# Fitting a minibinder to an archaeal CBS domain protein

How do you cover a hydrophobic patch that has charges around its rim? That was the problem posed by this site on an archaeal CBS domain-containing protein, where leucines, valines and alanines lay beside lysines, arginines and an aspartate.

Target sequence: MATRPFLRKSSKAKAVGKKVREVLCGNVMQHPHSLLWTDSMATVLDVLTKHDWDHVFIVDQDGAPMGRIHAVDLLKLVAKKTVNRDVAWMHSIPAQQALTHPPMTVRATTPLLKAGALMLTHDLNQIGVVDEEGALIGVVGHNTVARVLPRFLL

Starting binder, 73 residues: SESLREIRRLAEDVVDRIYEAENDDEFSSVLKEGMKQLSERRKSASPKDIFAFFVILADLLGGGTDFDFDFDD

The two are predicted to dock like this:
């Protein structure tokens, strides 16, 4: 959507627009929530149920994201594989075997607004931040955006 | 989606009024009224609605050229 042309009177609005765009994911990211490729599916379920996330990142021994496990796809797997309400299988299946989506990530130098737009258009609660070597170094989420953007607006 | 289009229309109206604001008090007042309107129109705006409103609003304040939000899916 394009901005309507009209006579602009507020230098505050221009300054806010500029300052918002200067906020980078690296400036505001939180510790990433990830699990190792060897962690069990039981651990994955525990992490997802304890946090308000729709997925968790799975990383290799170097910290590079291998993918993510989405909560809804985990629940489908649980429903399909569970026999007589026995979920013991979850302790023996490593997270690597349940990967359902490639990682969704941005760089620390990515503007927070761009990460917000990606989360909105891809319907994600969070997006991972990687360094120049591809290792997962942070996460930004709906709460990150909600905490940061109003400081410039209110 | 229809909820995102509604939020976008509200953000557009708020931006138009923001660009007419002559001082910080008017700027803040417009934003507070916009948040109130979001809550009323959405019958208690959800966290996702608030998130969408702020992202779209912030993009529009920079001229709306960074992203093309397609809400027709």
């Amino acid at each position: 959507m394009a901005t309507r042309p009209f006579l602009r009177k507020s230098s505050k609005a221009k300054a806010v627009g500029k300052k918002v765009r200067e906020v980078l994911c690296g400036n505001v990211m939180q510790h990433p929530h990830s699990l190792l490729w060897t962690d069990s599916m039981a651990t994955v379920l525990d992490v997802l149920t304890k946090h308000d996330w729709d997925h968790v990142f799975i990383v290799d021994q170097d910290g590079a994201p291998m993918g993510r496990i989405h909560a809804v796809d985990l629940l489908k797997l649980v429903a399909k594989k569970t026999v007589n309400r026995d979920v013991a299988w979850m302790h023996s299946i490593p997270a690597q075997q349940a990967l359902t989506h490639p990682p969704m990530t941005v760089r620390a130098t990515t503007p927070l607004l761009k990460a917000g737009a990606l989360m909105l258009t891809h319907d994600l609660n969070q997006i991972g931040v990687v360094d120049e070597e591809g290792a997962l170094i942070g996460v930004v989420g709906h709460n990150t955006v909600a905490r940061v953007l109003p400081r410039f607006l209110l | 989606s229809e909820s995102l289009r509604e939020i976008r229309r509200l953000a557009e109206d708020v931006v138009d009024r923001i660009y007419e604001a002559e001082n910080d008090d008017e700027f803040s007042s417009v934003l507070k009224e916009g948040m109130k309107q979001l809550s009323e129109r959405r019958k208690s705006a959800s966290p996702k609605d608030i998130f969408a409103f702020f992202v779209i609003l912030a993009d529009l304040l920079g001229g709306g050229t960074d992203f093309d939000f397609d809400f027709d899916d």

All structures and binding changes here came from computed predictions, not measurements.

At the start, the binder's third helix lay against target G116 and L120, while its second helix reached target K12, L153 and L154. Each design was made from the running best, and its swaps were carried forward only if it became the new running best.

## 1. E20→Q

This swap in the first helix was predicted to be tolerated. Glutamine gave up the salt bridge to target K9, and binder D24 lost its bridge to target K12, so neither seemed essential. The starting design remained the running best.

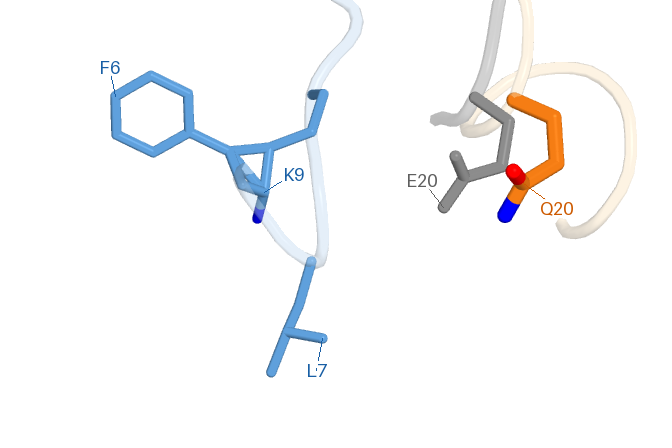
E20→Q near target K9, with the old side chain gray, the new one orange and target residues blue. In every panel, a dashed line is a polar contact in that particular model; the discussion ignores those that don't recur across predictions.

## 2. Y19→D, K48→V, F51→Y

Predicted affinity stayed about the same. Binder residue 19 traded packing on target A13 for a salt bridge to R8, while residue 48 traded its bridge to target D123 for packing on H142. Binder Y51 kept phenylalanine's contacts and hydrogen-bonded to the target G116 backbone. Gains and losses may have cancelled.

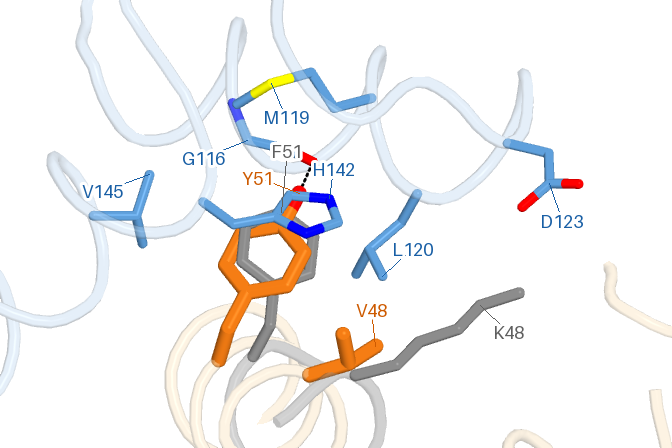
F51→Y and K48→V with target G116, L120, D123 and H142.

## 3. E20→D, D24→F, L31→F

This design was predicted to bind more weakly. The salt bridges to target K9 and K12 disappeared, although binder F24 lay against target K12 and L154, and binder F31 kept leucine's partners. The added aromatic bulk apparently offered too little in return.

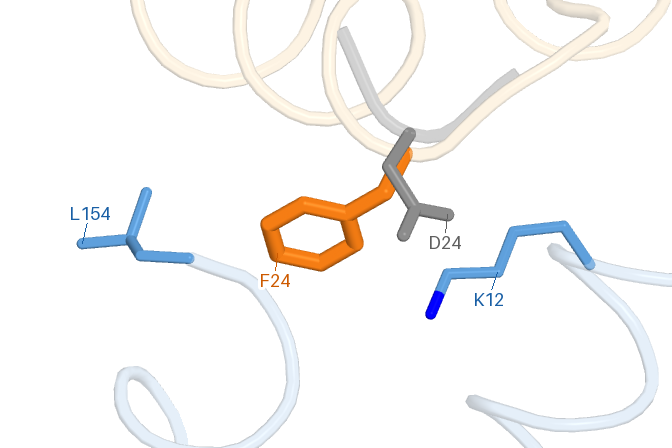
D24→F beside target K12 and L154.

## 4. G62→I

Predicted affinity was lower. Glycine in the third helix had only grazed target R21, whereas isoleucine packed against G17, R21 and L113. That arginine lost its hydrogen bonds to the backbone of binder A58 and D59 and its salt bridge with D59, suggesting that isoleucine crowded it.

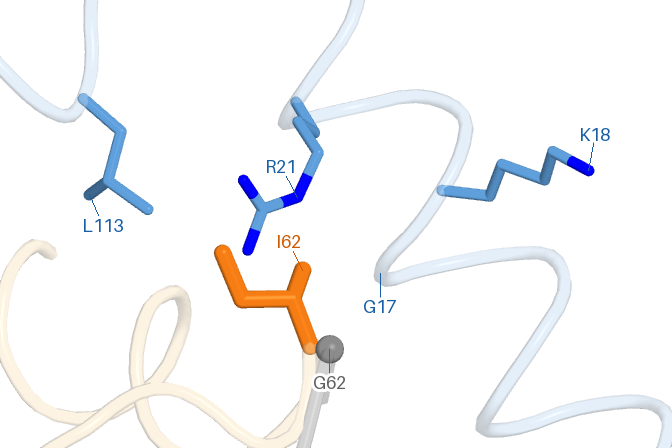
G62→I among target G17, R21 and L113.

## 5. D24→L

This swap in the second helix was predicted to be damaging. Leucine still touched target K12 but could not pair with its charge. Since that bridge had vanished harmlessly before, other losses may have contributed, including binder F27's contact with target V16.

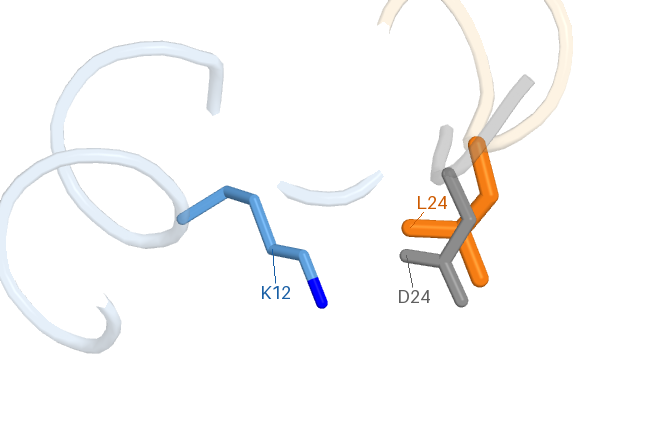
D24→L next to target K12.

## 6. L31→T

This design was expected to be a stronger binder and became the running best. Threonine kept the packing on target L153 and L154 and added a hydrogen bond to the L153 backbone. Binder S28, M35 and F54 also engaged target L154, as though the smaller side chain let the target's tail settle closer.

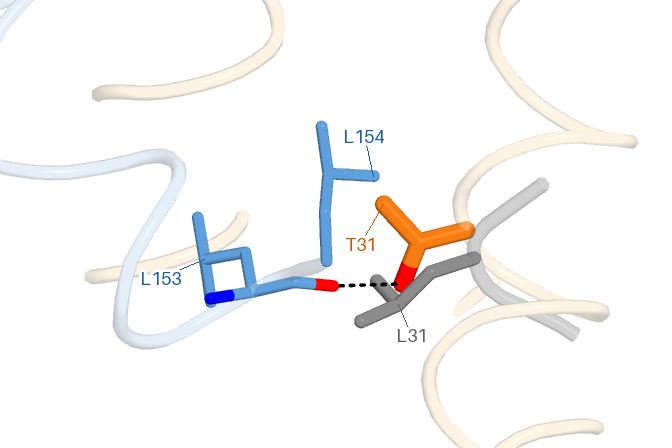
L31→T against target L153 and L154.

## 7. D24→I, K48→H, G62→T

Together these swaps lowered predicted affinity. The salt bridges to target K12 and D123 were lost. Binder T62 leaned on target G17 and R21, and the arginine again let go of binder A58 and D59. The blame could not be apportioned.

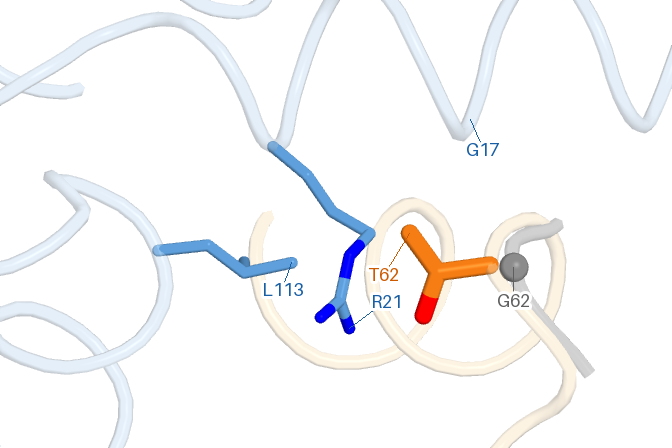
G62→T near target G17, R21 and L113.

## 8. G62→M

This design was predicted to bind far more weakly. Methionine pressed on target G17 and R21, which glycine had scarcely reached. As with isoleucine and threonine, binder A58 lost its backbone hydrogen bond to target R21, again suggesting crowding. Binder M35 and A52 also lost their packing.

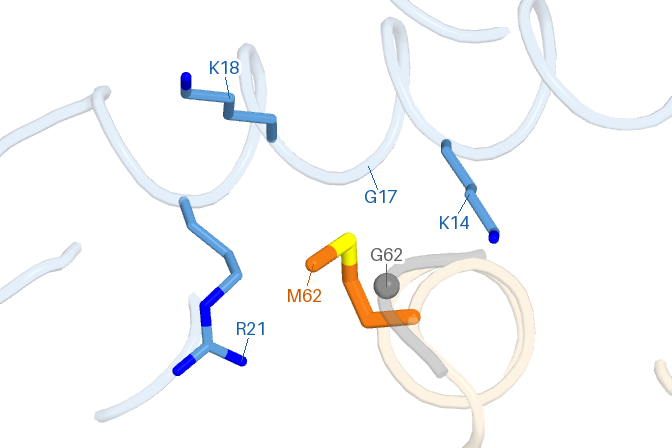
G62→M beside target G17 and R21.

## 9. T31→I

The swap was predicted to be tolerated, and the running best kept threonine. Isoleucine packed on target L153 and L154 without the hydrogen bond. Threonine's advantage over leucine may therefore have come from shape, since both it and isoleucine branch at the beta carbon.

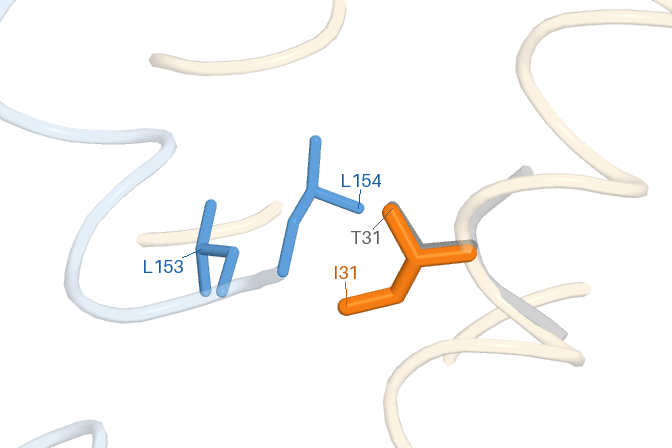
T31→I with target L153 and L154.

## 10. F27→I

Predicted affinity was higher, making this the running best. In the second helix, phenylalanine had touched target V16 and L153; isoleucine touched K12 and L153. A compact side chain perhaps fitted better, though the contacts alone did not explain the gain.

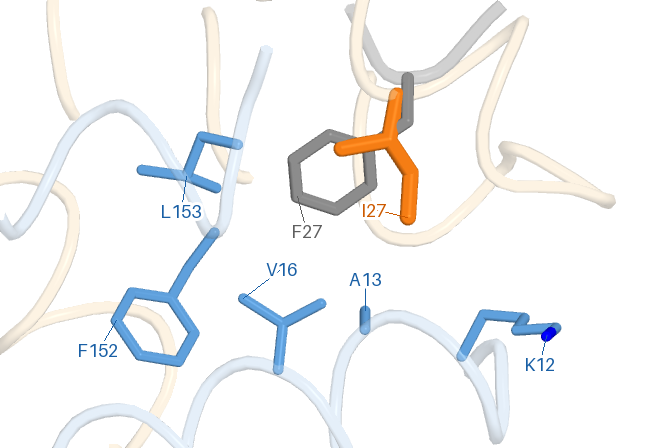
F27→I among target K12, V16 and L153.

## 11. E22→A, I27→M, T31→N

This combination was predicted to be severely damaging. Binder I27 and T31 had both rested on target L153, while binder E22 was peripheral. The variant could not be placed reliably on the target, so there were no new contacts to interpret.

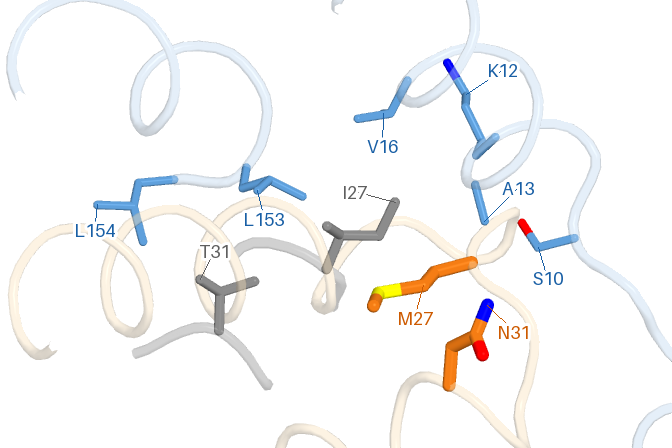
I27→M and T31→N laid onto the earlier design's pose, near target K12, L153 and L154.

## 12. E20→Q

In this new background, predicted affinity was again essentially unchanged. Glutamate now had no lasting partner, and glutamine only brushed target L7 and R8, so little seemed to be at stake.

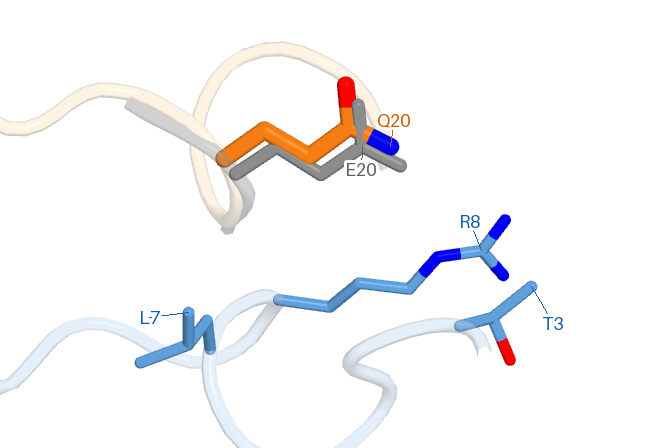
E20→Q near target L7 and R8.

## 13. K48→E, F54→V, V55→F

This design was expected to be a much weaker binder. Reversing the charge at binder position 48 removed the salt bridge to target D123. Binder V54 no longer reached target L153, and binder I27 and S28 lost their hold on the target's tail. Binder F55 spread from target G116 onto L113, A117 and L120 without rescuing the combination.

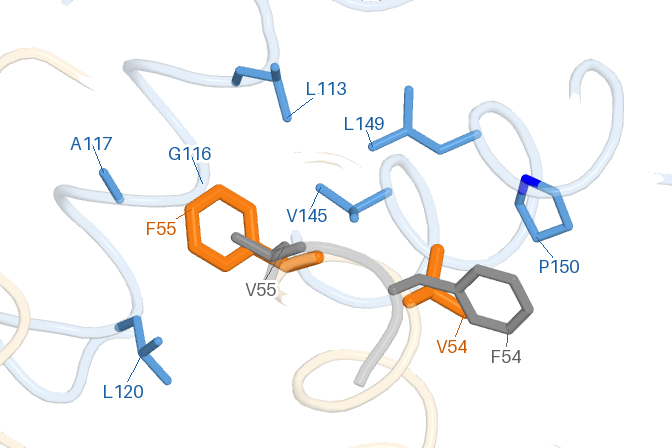
V55→F and F54→V with target L113, G116, L120, V145 and P150.

## 14. F51→H, L61→N, F67→Q

Binding was predicted to be weaker. Binder H51 gained hydrogen bonds to target G116 and H142, and loop residue Q67 gained one to target T121 but left L113 and K114. The whole binder shifted. The new polar bonds may not have repaid the lost hydrophobic packing.

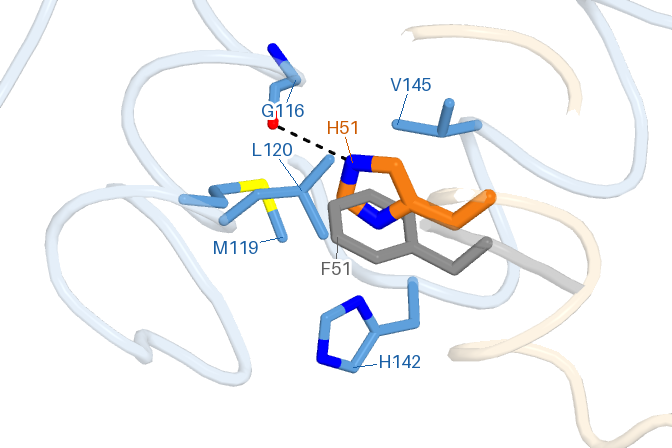
F51→H among target G116, M119, L120 and H142.

## 15. Y19→L, F51→S, A58→L

These swaps were predicted to be advantageous, and all three entered the running best. Binder A58 had contacted target R21 and L113; leucine instead reached the hydrophobic cluster of V20, L149 and L153. Binder S51 surrendered much of the ring's packing but hydrogen-bonded to target H142, while binder L19 largely withdrew from target K9 and A13. Filling the cluster was a plausible source of the gain, but no design isolated it.

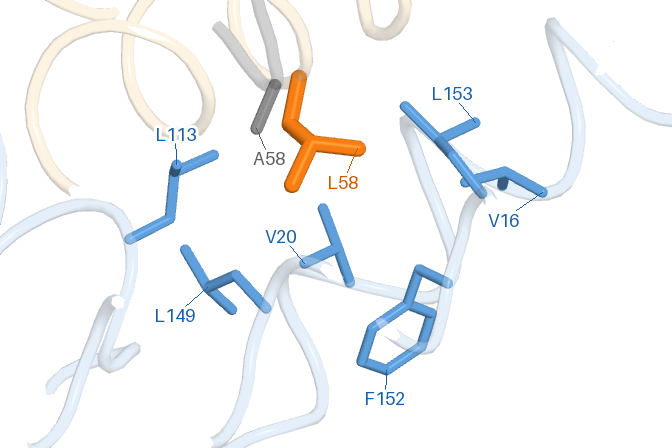
A58→L facing target V20, L149 and L153.

## 16. L4→F, P47→R, L61→N

Predicted affinity was far lower. Binder F4 gained packing on target L120, and binder R47 touched target N143 as proline had. Binder N61, however, nearly lost leucine's contact with target L153, and binder I18 left it too. Uncovering that leucine was one possible cause.

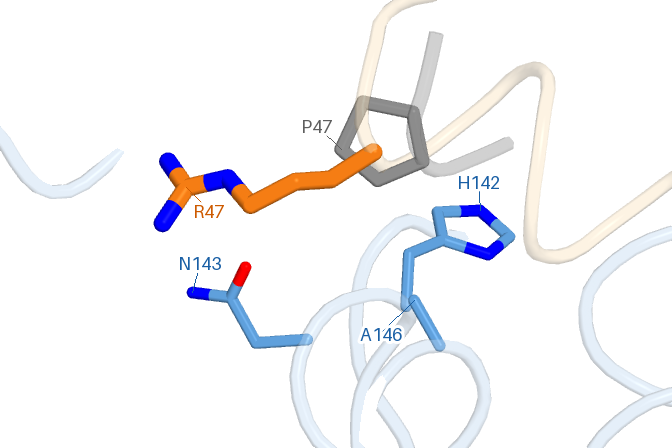
P47→R near target H142, N143 and A146.

## 17. A21→I, S51→G, D59→N

This design was predicted to bind much more weakly. Glycine lost serine's hydrogen bond and packing with target H142, and binder N59 offered target R21 a hydrogen bond in place of a salt bridge. Binder I21 found no stable partner, and the pose moved. Loosening the third helix at both ends may have been responsible.

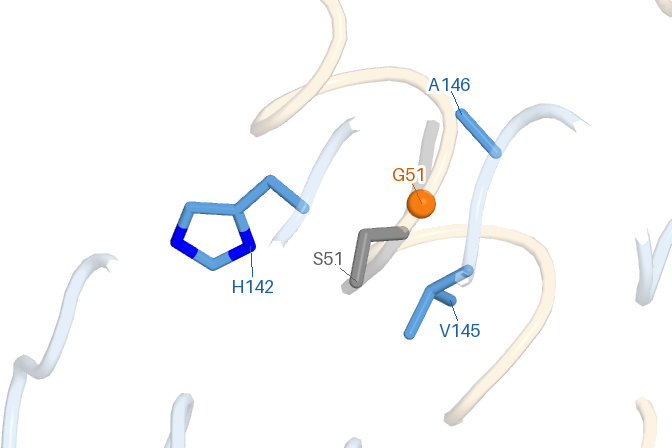
S51→G beside target H142, V145 and A146.

## 18. L19→G

Removing this side chain was predicted to be tolerated, and the running best kept leucine. Both residues merely skimmed the target around K9, consistent with a minor role for this position.

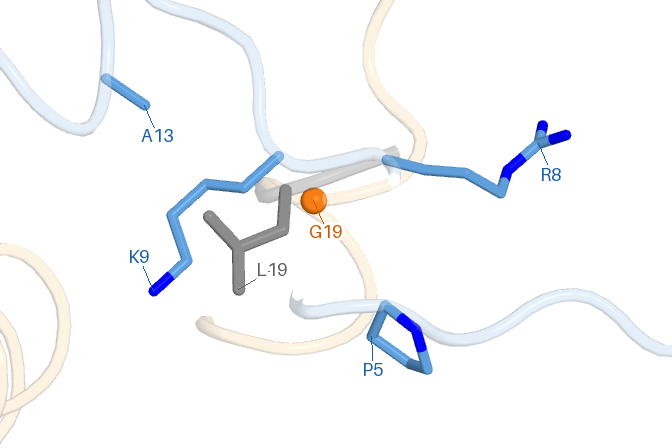
L19→G near target R8, K9 and A13.

## 19. S51→H

This design was predicted to bind about as tightly, so serine stayed. Histidine also hydrogen-bonded to target H142, and added a bond to the G116 backbone and packing on M119 and L120, without evident benefit. That hinted that histidine alone had not caused the decline in design 14, although the background differed.

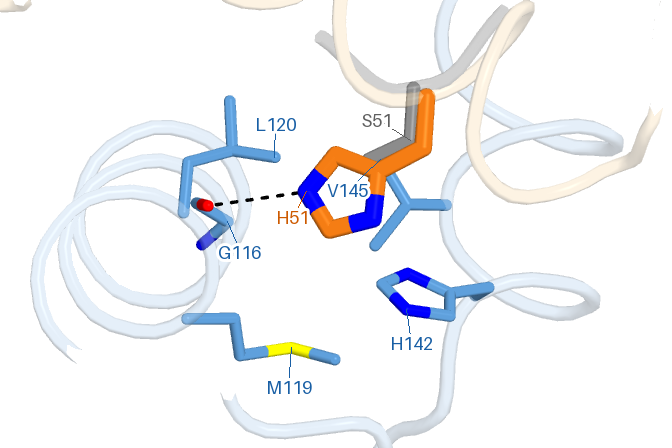
S51→H among target G116, M119, L120 and H142.

## What this target wanted

Design 15 was the best overall, carrying Y19→L, F27→I, L31→T, F51→S and A58→L. It was predicted to bind far more tightly than the start, with a confidently modelled interface.

Final sequence: SESLREIRRLAEDVVDRILEAENDDEISSVTKEGMKQLSERRKSASPKDISAFFVILLDLLGGGTDFDFDFDD

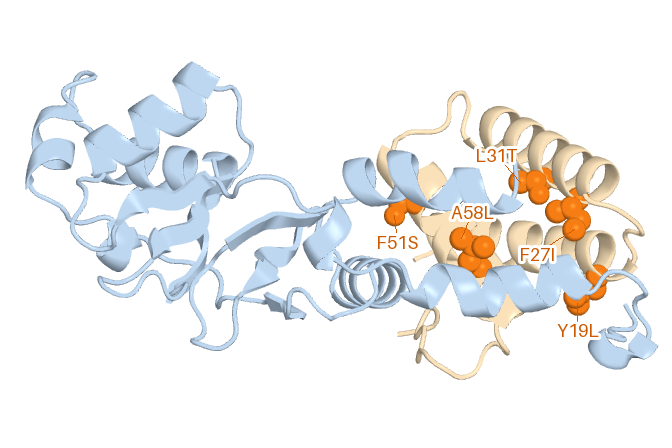
The final complex, with the target pale blue, the binder pale orange and side chains changed from the start as orange spheres.

The predictions favored hydrophobic cover around target L153, supplied by binder I18, I27, F54, L57, L58 and L61. The clearest gains came from beta-branched side chains in the binder's second helix: isoleucine at 27 and threonine at 31, where isoleucine also served. Binder A52, V55, F67 and F69 covered the patch around target A117 and L120. Binder position 51 accepted either a ring or a small hydrogen-bonding side chain facing target H142.

At the rim, the favored design paired binder D24, K48 and D59 with target K12, D123 and R21, respectively, though no single bridge was shown to be indispensable. The predictions argued against hydrophobic residues at binder position 24 and, from combined swaps only, against asparagine at 61 or glycine at 51. At binder position 62 they favored glycine over every side chain tried, probably because it left target R21 room to reach its partners.